# Mutating a minibinder against a VOC domain-containing protein

The surface this binder covers is a stretch of β-strands, a short loop and one side of a helix on a VOC domain-containing protein from Actinomycetes. It mixes exposed hydrophobic side chains with charged ones.

Target sequence: MTEIRSLYPRLVVDGGDAALDFYAAALGAEITDRYTAGGRIVHAMVQVGPVRFAVKDEGDGDPAPTDGGPPVIIALEVDDADAVAERMLAAGARVVFPIDDHDYGDRGGRLADPFGHHWMIAARRADLTPDEIQARLDATTR

Starting minibinder, 69 residues: RLEEIEYTAEELESDENFTEYRLKGGNIAYFRYEDEDGDDYVFVFYYDPDKDIFRLIQAMEYDERFFFR

Backbone model:
């Protein structure tokens, strides 16, 4: 029986080394693998604390993101949403939705990185049950 | 003027085109800006508390989700 052992996104970018520099500065990413062909990154792996993702240069039928970004949003669960967002903005990200407190008990928002990928930043502020979250949402919509 | 723009708090307070409005927490500040043609924008600043300056990160079309419901 074959089991799925992990899941990680593979981010296609224009300017692979510049992207690796951005992810190091913004997220504390450490490069664990980097392979090139013809001067372009065909595969790089980065580690951010306990998680990882891949980076590759656009090409060979894999386009970098366009306006609006891809339909996939990468969610980061963090201890301090403000600190992570500030670090990403200092490194060159842009705000899509502001960091704010939400009725579902999280503080967070959405940023776009300079390579067109979207990141949801979320820090759990309250440990709410689904019923409690729904009750809060019902109370704010009247 | 556009690139590498920094403001002091005094400069922002004295400019009638800016509405001072901050989201709670953090060092990211959001200001409403109305230009001379009447168009509304959101200006996003990183606030450096050590230097007491606001560094412009981006400007975008006005979106009330940045200020309130």
């Amino acid at each position: 029986m074959t089991e799925i052992r992990s899941l990680y996104p593979r981010l296609v970018v224009d300017g692979g080394d510049a992207a690796l520099d951005f992810y190091a500065a913004a997220l504390g990413a450490e490069i664990t693998d980097r392979y090139t062909a013809g001067g372009r990154i065909v595969h790089a792996m980065v580690q951010v604390g306990p998680v990882r993702f891949a980076v590759k240069d656009e090409g060979d039928g894999d386009p970098a993101p366009t306006d609006g970004g891809p339909p996939v949003i990468i969610a980061l669960e963090v201890d301090d949403a403000d600190a992570v967002a500030e670090r990403m903005l200092a490194a060159g990200a842009r705000v899509v939705f502001p960091i704010d407190d939400h009725d579902y008990g999280d503080r967070g928002g959405r940023l776009a990185d300079p390579f067109g990928h979207h990141w949801m930043i979320a820090a759990r502020r309250a440990d709410l049950t689904p019923d409690e979250i729904q009750a809060r949402l019902d109370a704010t919509t009247r | 003027r556009l690139e590498e723009i920094e403001y002091t708090a005094e400069e922002l307070e004295s400019d009638e085109n800016f509405t001072e409005y901050r989201l709670k927490g953090g060092n990211i500040a959001y200001f409403r800006y109305e230009d001379e043609d009447g168009d509304d924008y959101v200006f996003v600043f990183y606030y450096d508390p050590d230097k007491d300056i606001f560094r412009l990160i981006q400007a975008m079309e006005y979106d009330e989700r940045f200020f309130f419901r």

All structures and binding effects described here are predicted by a model, not measured by experiment.

At the start, binder Asn27, Ile28 and Tyr46 meet Glu86 on the target helix, and Ile28 also reaches Leu89. Binder Tyr30, Val44 and Gln58 gather around target Val95. From the binder's loops, Arg65 touches target Phe97, Phe66 touches Pro98, and the Lys24 backbone hydrogen-bonds to Arg107. Each candidate is made from and compared with the reference, the best design so far.

## Candidate 1: Q58Y

Q58Y scores far below the reference and is dropped. Gln58, on a binder strand, lies against target Arg94 and Val95 and hydrogen-bonds to the Val95 backbone. The mutant has no reliable pose, but a bulky tyrosine probably cannot reproduce the amide's bond.

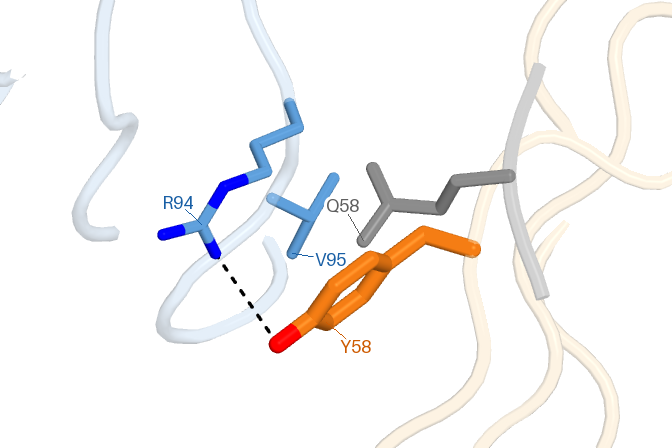
Q58Y near target Arg94 and Val95, with the old side chain gray, the new one orange and target residues blue. Each close-up shows one of several predicted models, with close polar atoms joined by dashes; the text goes by what most predictions agree on, which may be fewer bonds.

## Candidate 2: R22A

With R22A, computed binding goes up, and this becomes the reference. Neither side chain at this loop position holds a target contact, but the pose shifts: binder Lys24 settles against target Pro98 and Asp100, while binder Tyr30 leaves Val95. The benefit appears indirect, perhaps from a better-seated loop.

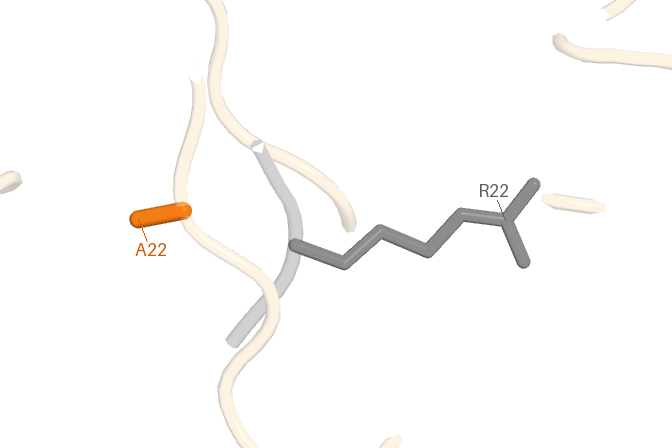
R22A, with no target residue near enough to draw.

## Candidate 3: F67G/R69Y

F67G/R69Y scores about level with the reference and is not kept. Neither original residue engages the target steadily. Now the Gly67 backbone bonds to target His102, and Tyr69 lies on a patch including Phe97, His102, Tyr104 and Met120. The pose shifts, and binder Lys24 loses its packing and its salt bridge to target Asp100, which may cancel the gains.

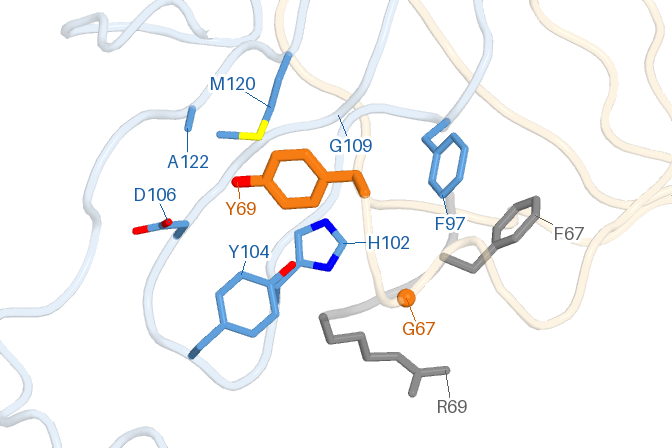
F67G/R69Y near target Phe97, His102, Tyr104 and Met120, with the old binder laid onto the new pose.

## Candidate 4: G25D/Q58F

G25D/Q58F is far inferior by the score. Binder Gly25 sits in a loop grazing target Arg107, and the mutant cannot be placed with confidence. Phenylalanine lacks the amide that bonds Gln58 to target Val95, and aspartate may strain the loop; either could be responsible.

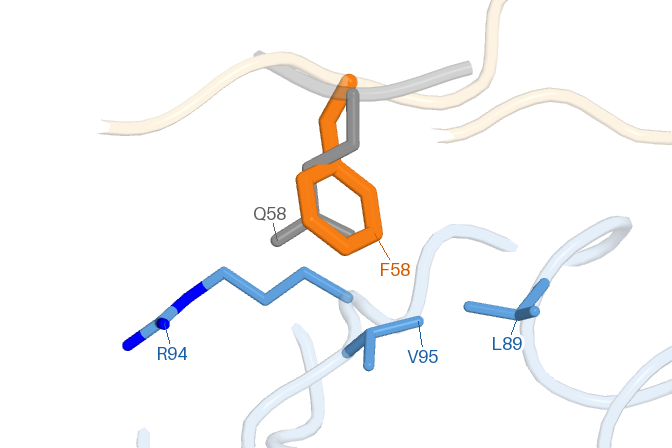
Q58F laid onto the earlier pose, near target Leu89, Arg94 and Val95.

## Candidate 5: N17R/G25S

N17R/G25S scores below the reference. Binder Asn17 has no lasting target contact, Gly25 only brushes target Arg107, and no dependable pose emerges. Even a small serine may disturb the loop, though its effect is not separated from that of N17R.

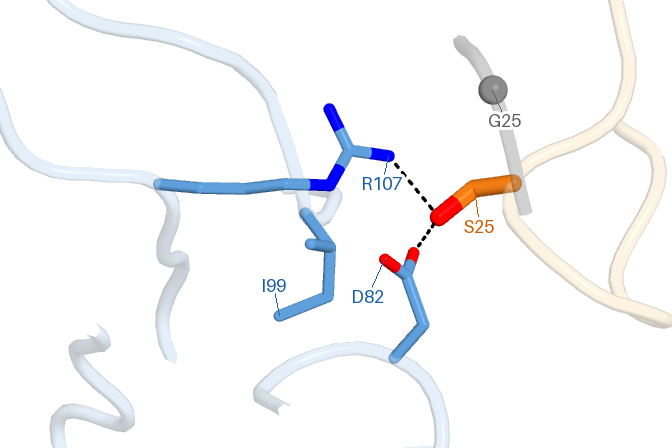
G25S near target Asp82, Ile99 and Arg107.

## Candidate 6: G25R

Computed binding goes down sharply with G25R alone. The pose is uncertain, so the reason is an inference: glycine allows backbone angles and close approaches that other residues resist, and arginine also brings positive charge toward target Arg107.

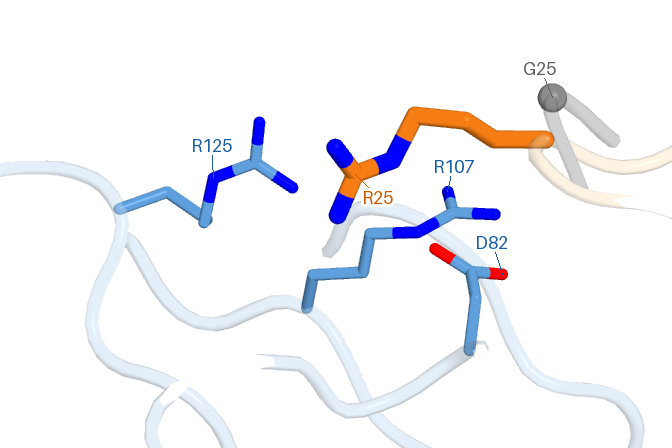
G25R laid onto the earlier pose, near target Asp82, Arg107 and Arg125.

## Candidate 7: M60G

M60G scores far below the reference. Binder Met60 only skims target Val95, too little to explain the loss, and the mutant has no trustworthy pose. Glycine is a poor strand former and may loosen the strand that also carries binder Gln58.

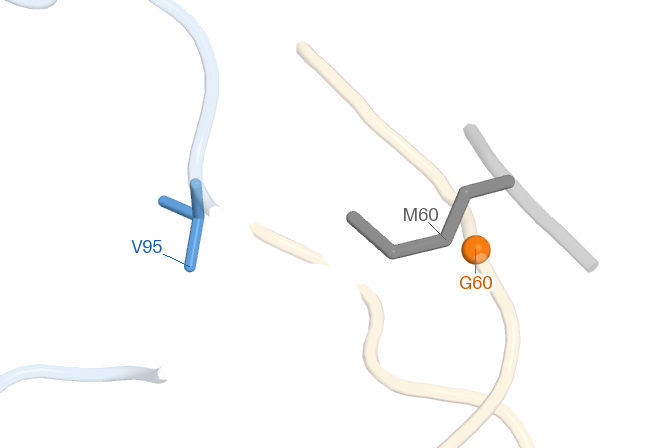
M60G beside target Val95.

## Candidate 8: G25Q

G25Q is inferior by the score. The light touch of binder Gly25 on target Arg107 gives way to an unresolved pose. Glutamine is neutral, so charge repulsion cannot be the whole problem here; loop shape or limited room probably matters too.

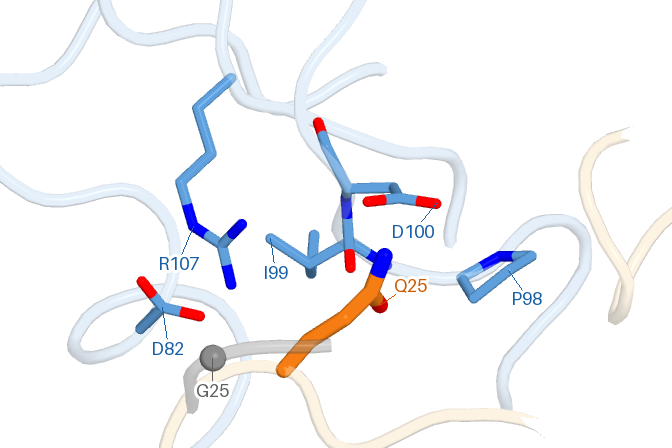
G25Q laid onto the earlier pose, near target Asp82, Asp100 and Arg107.

## Candidate 9: K24L/Y30R

With K24L/Y30R, computed binding goes down steeply. In the reference, binder Lys24 and Tyr30 both rest on target Pro98, and Lys24 forms a salt bridge with Asp100. Leucine cannot make that bridge, and arginine removes an aromatic face suited to proline. The model finds no convincing pose, and either loss could matter.

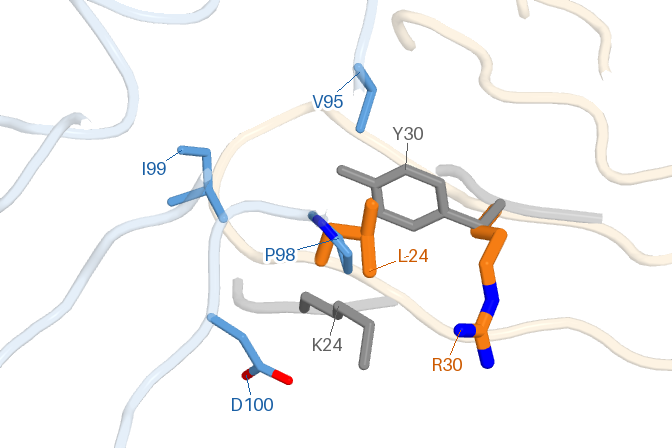
K24L/Y30R laid onto the earlier pose, near target Val95, Pro98, Ile99 and Asp100.

## Candidate 10: G25R/F68N/R69Y

G25R/F68N/R69Y is far inferior by the score. Binder Phe68 and Arg69 have no stable contacts to lose, and the new placement is unreliable. G25R causes a large drop by itself, so this says little about the two tail mutations.

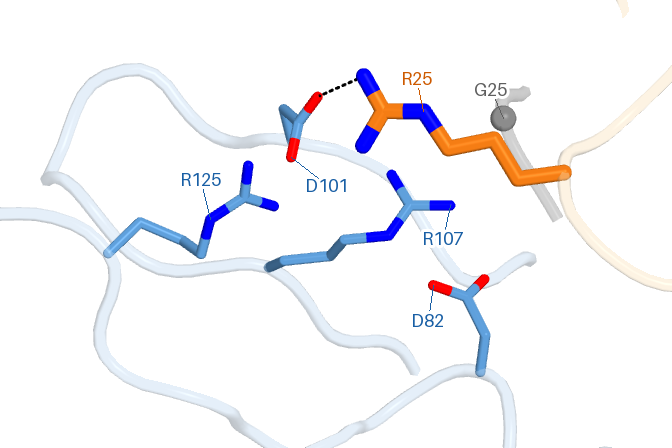
G25R near target Asp82, Asp101, Arg107 and Arg125.

## Candidate 11: L23K/R69Y

L23K/R69Y scores above the reference and is carried forward alongside R22A. Two loop positions without steady contacts now join the interface. Binder Lys23 forms a salt bridge with target Asp101, and its backbone bonds to Asp100 and Arg107. Binder Tyr69 covers target Phe97, His102, Tyr104, Gly108, Gly109 and Met120, where the glycines plausibly leave room for a ring.

As the pose shifts, binder Tyr21 and Ala22 take over packing on target Pro98 from Lys24, which also loses its bridge to Asp100. The pair shares the credit.

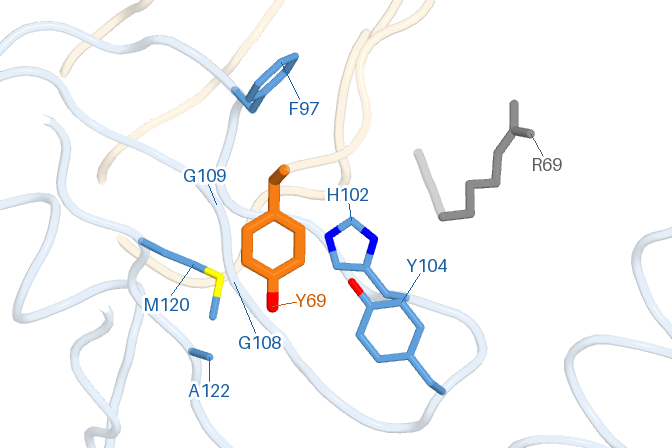
R69Y near target Phe97, His102, Tyr104 and Met120, with the old binder laid onto the new pose.

## Candidate 12: Y21V/G25R

Computed binding goes down with Y21V/G25R. Binder Tyr21 lies on target Pro98, whereas the shorter valine merely grazes Asp100. Binder Arg25 gains a salt bridge to target Asp101 but presses against the like-charged Arg107. Meanwhile binder Lys23 loses its own Asp101 bridge and its bond to Asp100, so the new bridge only replaces an existing one.

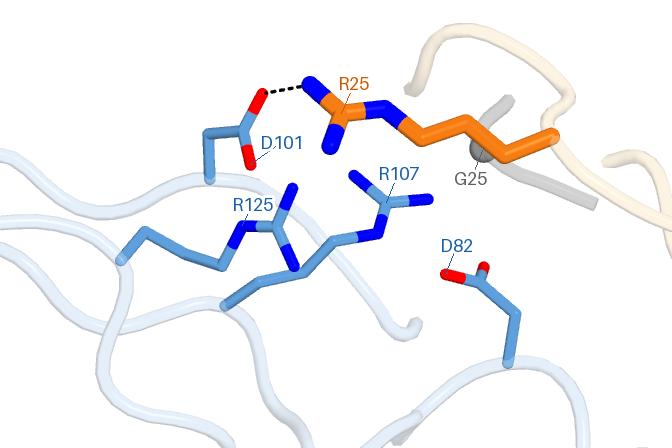
G25R among target Asp82, Asp101, Arg107 and Arg125.

## Candidate 13: E4D/G25R/F68N

E4D/G25R/F68N scores far below the reference. Binder Glu4 has no steady contact, Gly25 brushes target Asp82 and Arg107, and Phe68 brushes Phe97 and Arg110. There is no reliable new pose to inspect, but G25R is the likeliest cause given its effect alone.

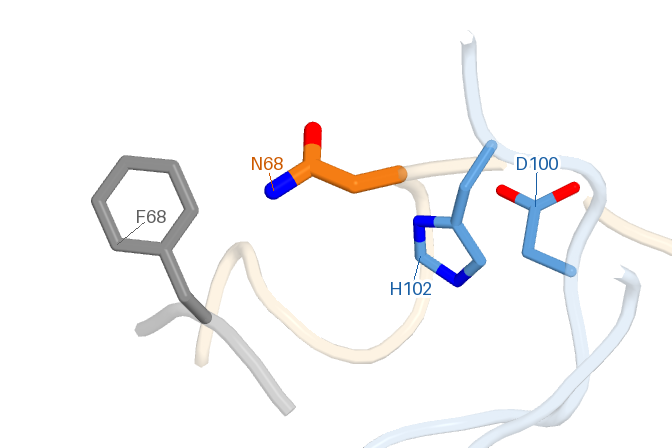
F68N laid onto the earlier pose, near target Asp100 and His102.

## Candidate 14: D39E

D39E leaves computed binding essentially unchanged and is not adopted. Neither residue at this binder strand position engages the target, and the mutation keeps the charge while adding just one methylene group.

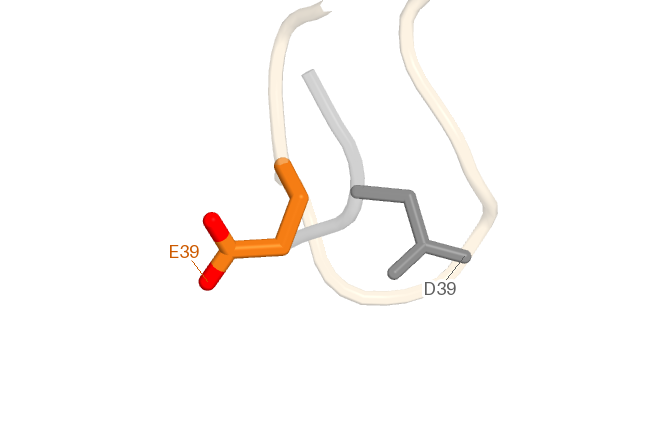
D39E, with no target residue within drawing range.

## Candidate 15: G25S/Y46R/Y69Q

G25S/Y46R/Y69Q is far inferior by the score. Binder Ser25 gains a hydrogen bond to target Asp82, but Arg46 gives up the tyrosine's packing on Glu86, and Gln69 retains only Phe97 of its patch. Binder Lys23 also loses its links to target Asp100 and Asp101. One new bond apparently cannot offset losses spread across the interface.

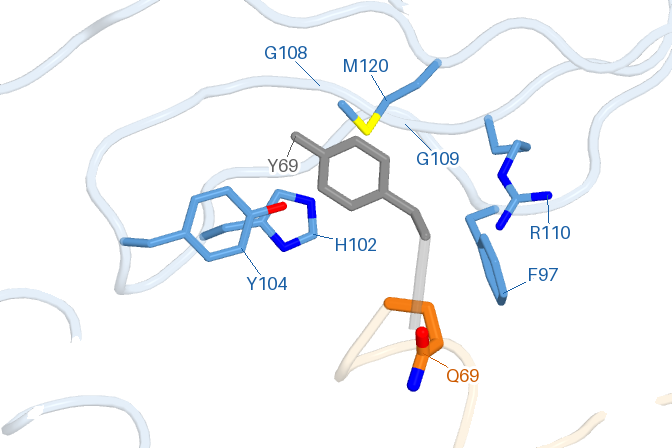
Y69Q near target Phe97, His102, Tyr104 and Met120.

## Candidate 16: Q58L

With Q58L, computed binding goes down a long way. Leucine is close to glutamine in size but cannot hydrogen-bond through its side chain to the target Val95 backbone, and the pose becomes uncertain. Together with the aromatic substitutions, this suggests that the amide matters beyond its bulk.

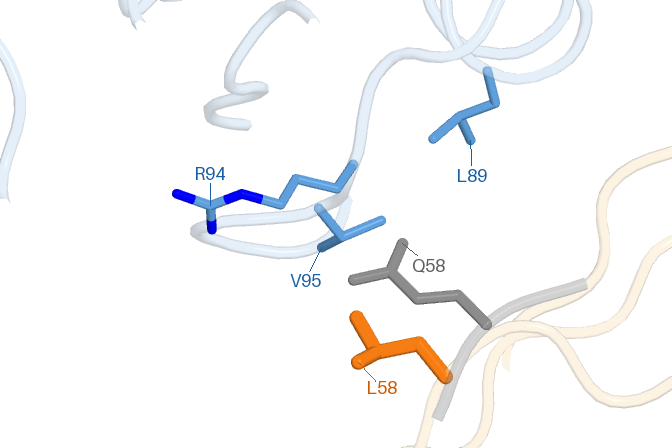
Q58L near target Leu89, Arg94 and Val95.

## Candidate 17: G26Q/Y30F/Y69F

G26Q/Y30F/Y69F scores far below the reference. Binder Gln26 loses the glycine's faint contact with target Asp82. Binder Phe30 still covers target Val95 and Pro98 but lacks the hydroxyl that bonds Tyr30 to the Ile99 backbone, and Phe69 slips off Phe97 and Gly108. Binder Ala22, Lys23 and Tyr46 also lose contacts. The missing Tyr30 bond and an altered loop are both plausible causes.

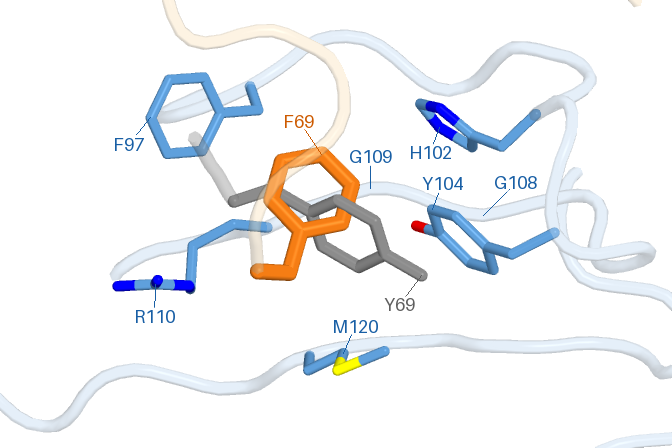
Y69F near target Phe97, His102, Tyr104 and Met120.

## Candidate 18: Y69S

Y69S ties with the reference, roughly, so tyrosine stays. Serine keeps only target Phe97 from the ring's broad patch, but its backbone bonds to Arg110. Binder Met60 also reaches target Pro98, and the Phe68 backbone bonds to Tyr104. These gains may compensate: a residue with many contacts need not be essential.

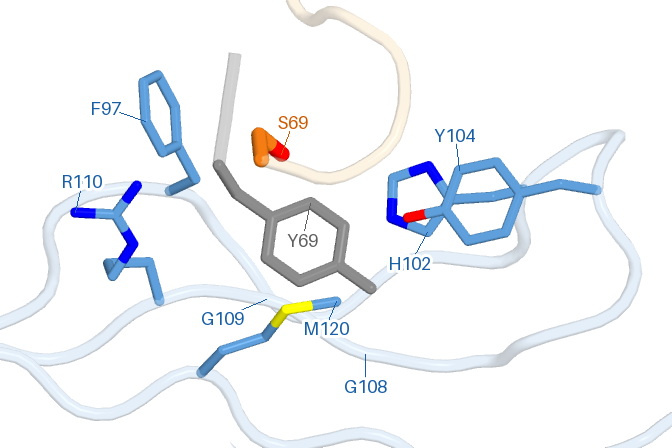
Y69S near target Phe97, Tyr104, Arg110 and Met120.

## Candidate 19: D63R/F67G/F68N

D63R/F67G/F68N is superior by the score and becomes the reference. Binder Arg63 lies against target Phe97, where aspartate has no steady contact, and Asn68 meets the same ring more fully than Phe68 does. Position 67 remains unengaged. Binder Arg65 also joins Phe97, while Tyr69 gains a hydrogen bond to target Asp106 and a backbone bond to Arg110. Flat guanidinium and amide groups suit an aromatic surface, and glycine may help the tail bend, but no mutation can be credited alone.

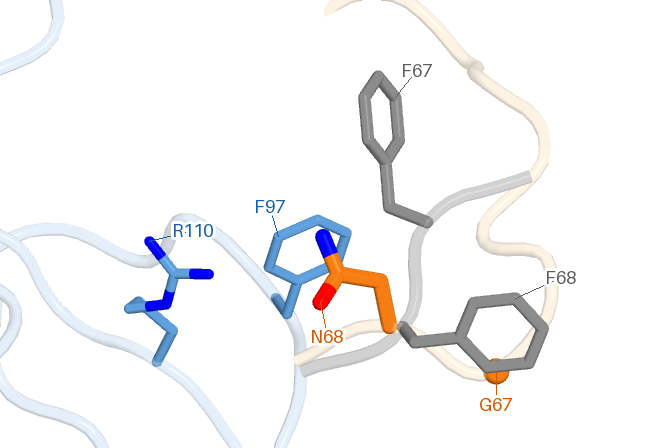
F67G/F68N near target Phe97 and Arg110, with the old binder laid onto the new pose.

## The final design: R22A/L23K/D63R/F67G/F68N/R69Y

Candidate 19 is the best overall. It scores far above the starting design, and its interface is predicted with confidence.

Final sequence: RLEEIEYTAEELESDENFTEYAKKGGNIAYFRYEDEDGDDYVFVFYYDPDKDIFRLIQAMEYRERFGNY

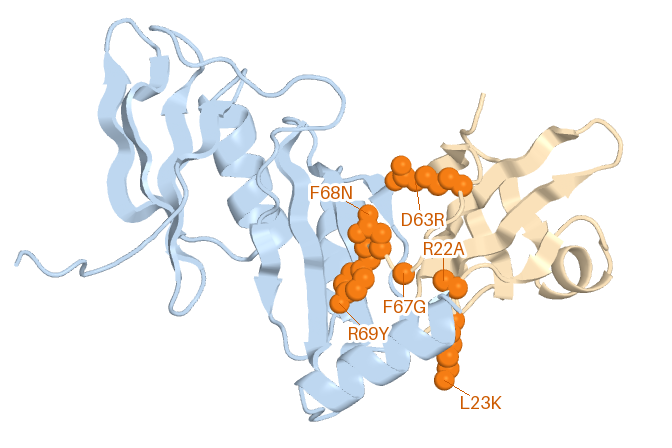
The whole final complex, with the target pale blue, the binder pale orange and the side chains that differ from the start as orange spheres.

## What this target wants from a binder

The predictions favor a hydrophobic center edged by hydrogen bonds to the target's backbone. Binder Tyr30, Val44, Gln58 and Met60 surround target Val95, with Gln58 bonding to the Val95 backbone and Tyr30 to that of Ile99. Single mutations support keeping glutamine at 58 and avoiding glycine at 60. Binder Asn27, Ile28 and Tyr46 supply polar and nonpolar contacts at target Glu86 and Leu89.

In the binder loop, the favored arrangement is an aromatic residue at 21 and a small one at 22 against target Pro98, lysine at 23 facing Asp101, and glycine at 25. In the tail, it is arginines at 63 and 65 and asparagine at 68 around target Phe97. Tyrosine fits at 69, though serine scores similarly in the one setting where it is tried.

The predictions disfavor hydrophobic or aromatic replacements for binder Gln58, every tested side chain at 25, and combinations that gain a contact while breaking the links from binder Lys23 to target Asp100 and Asp101.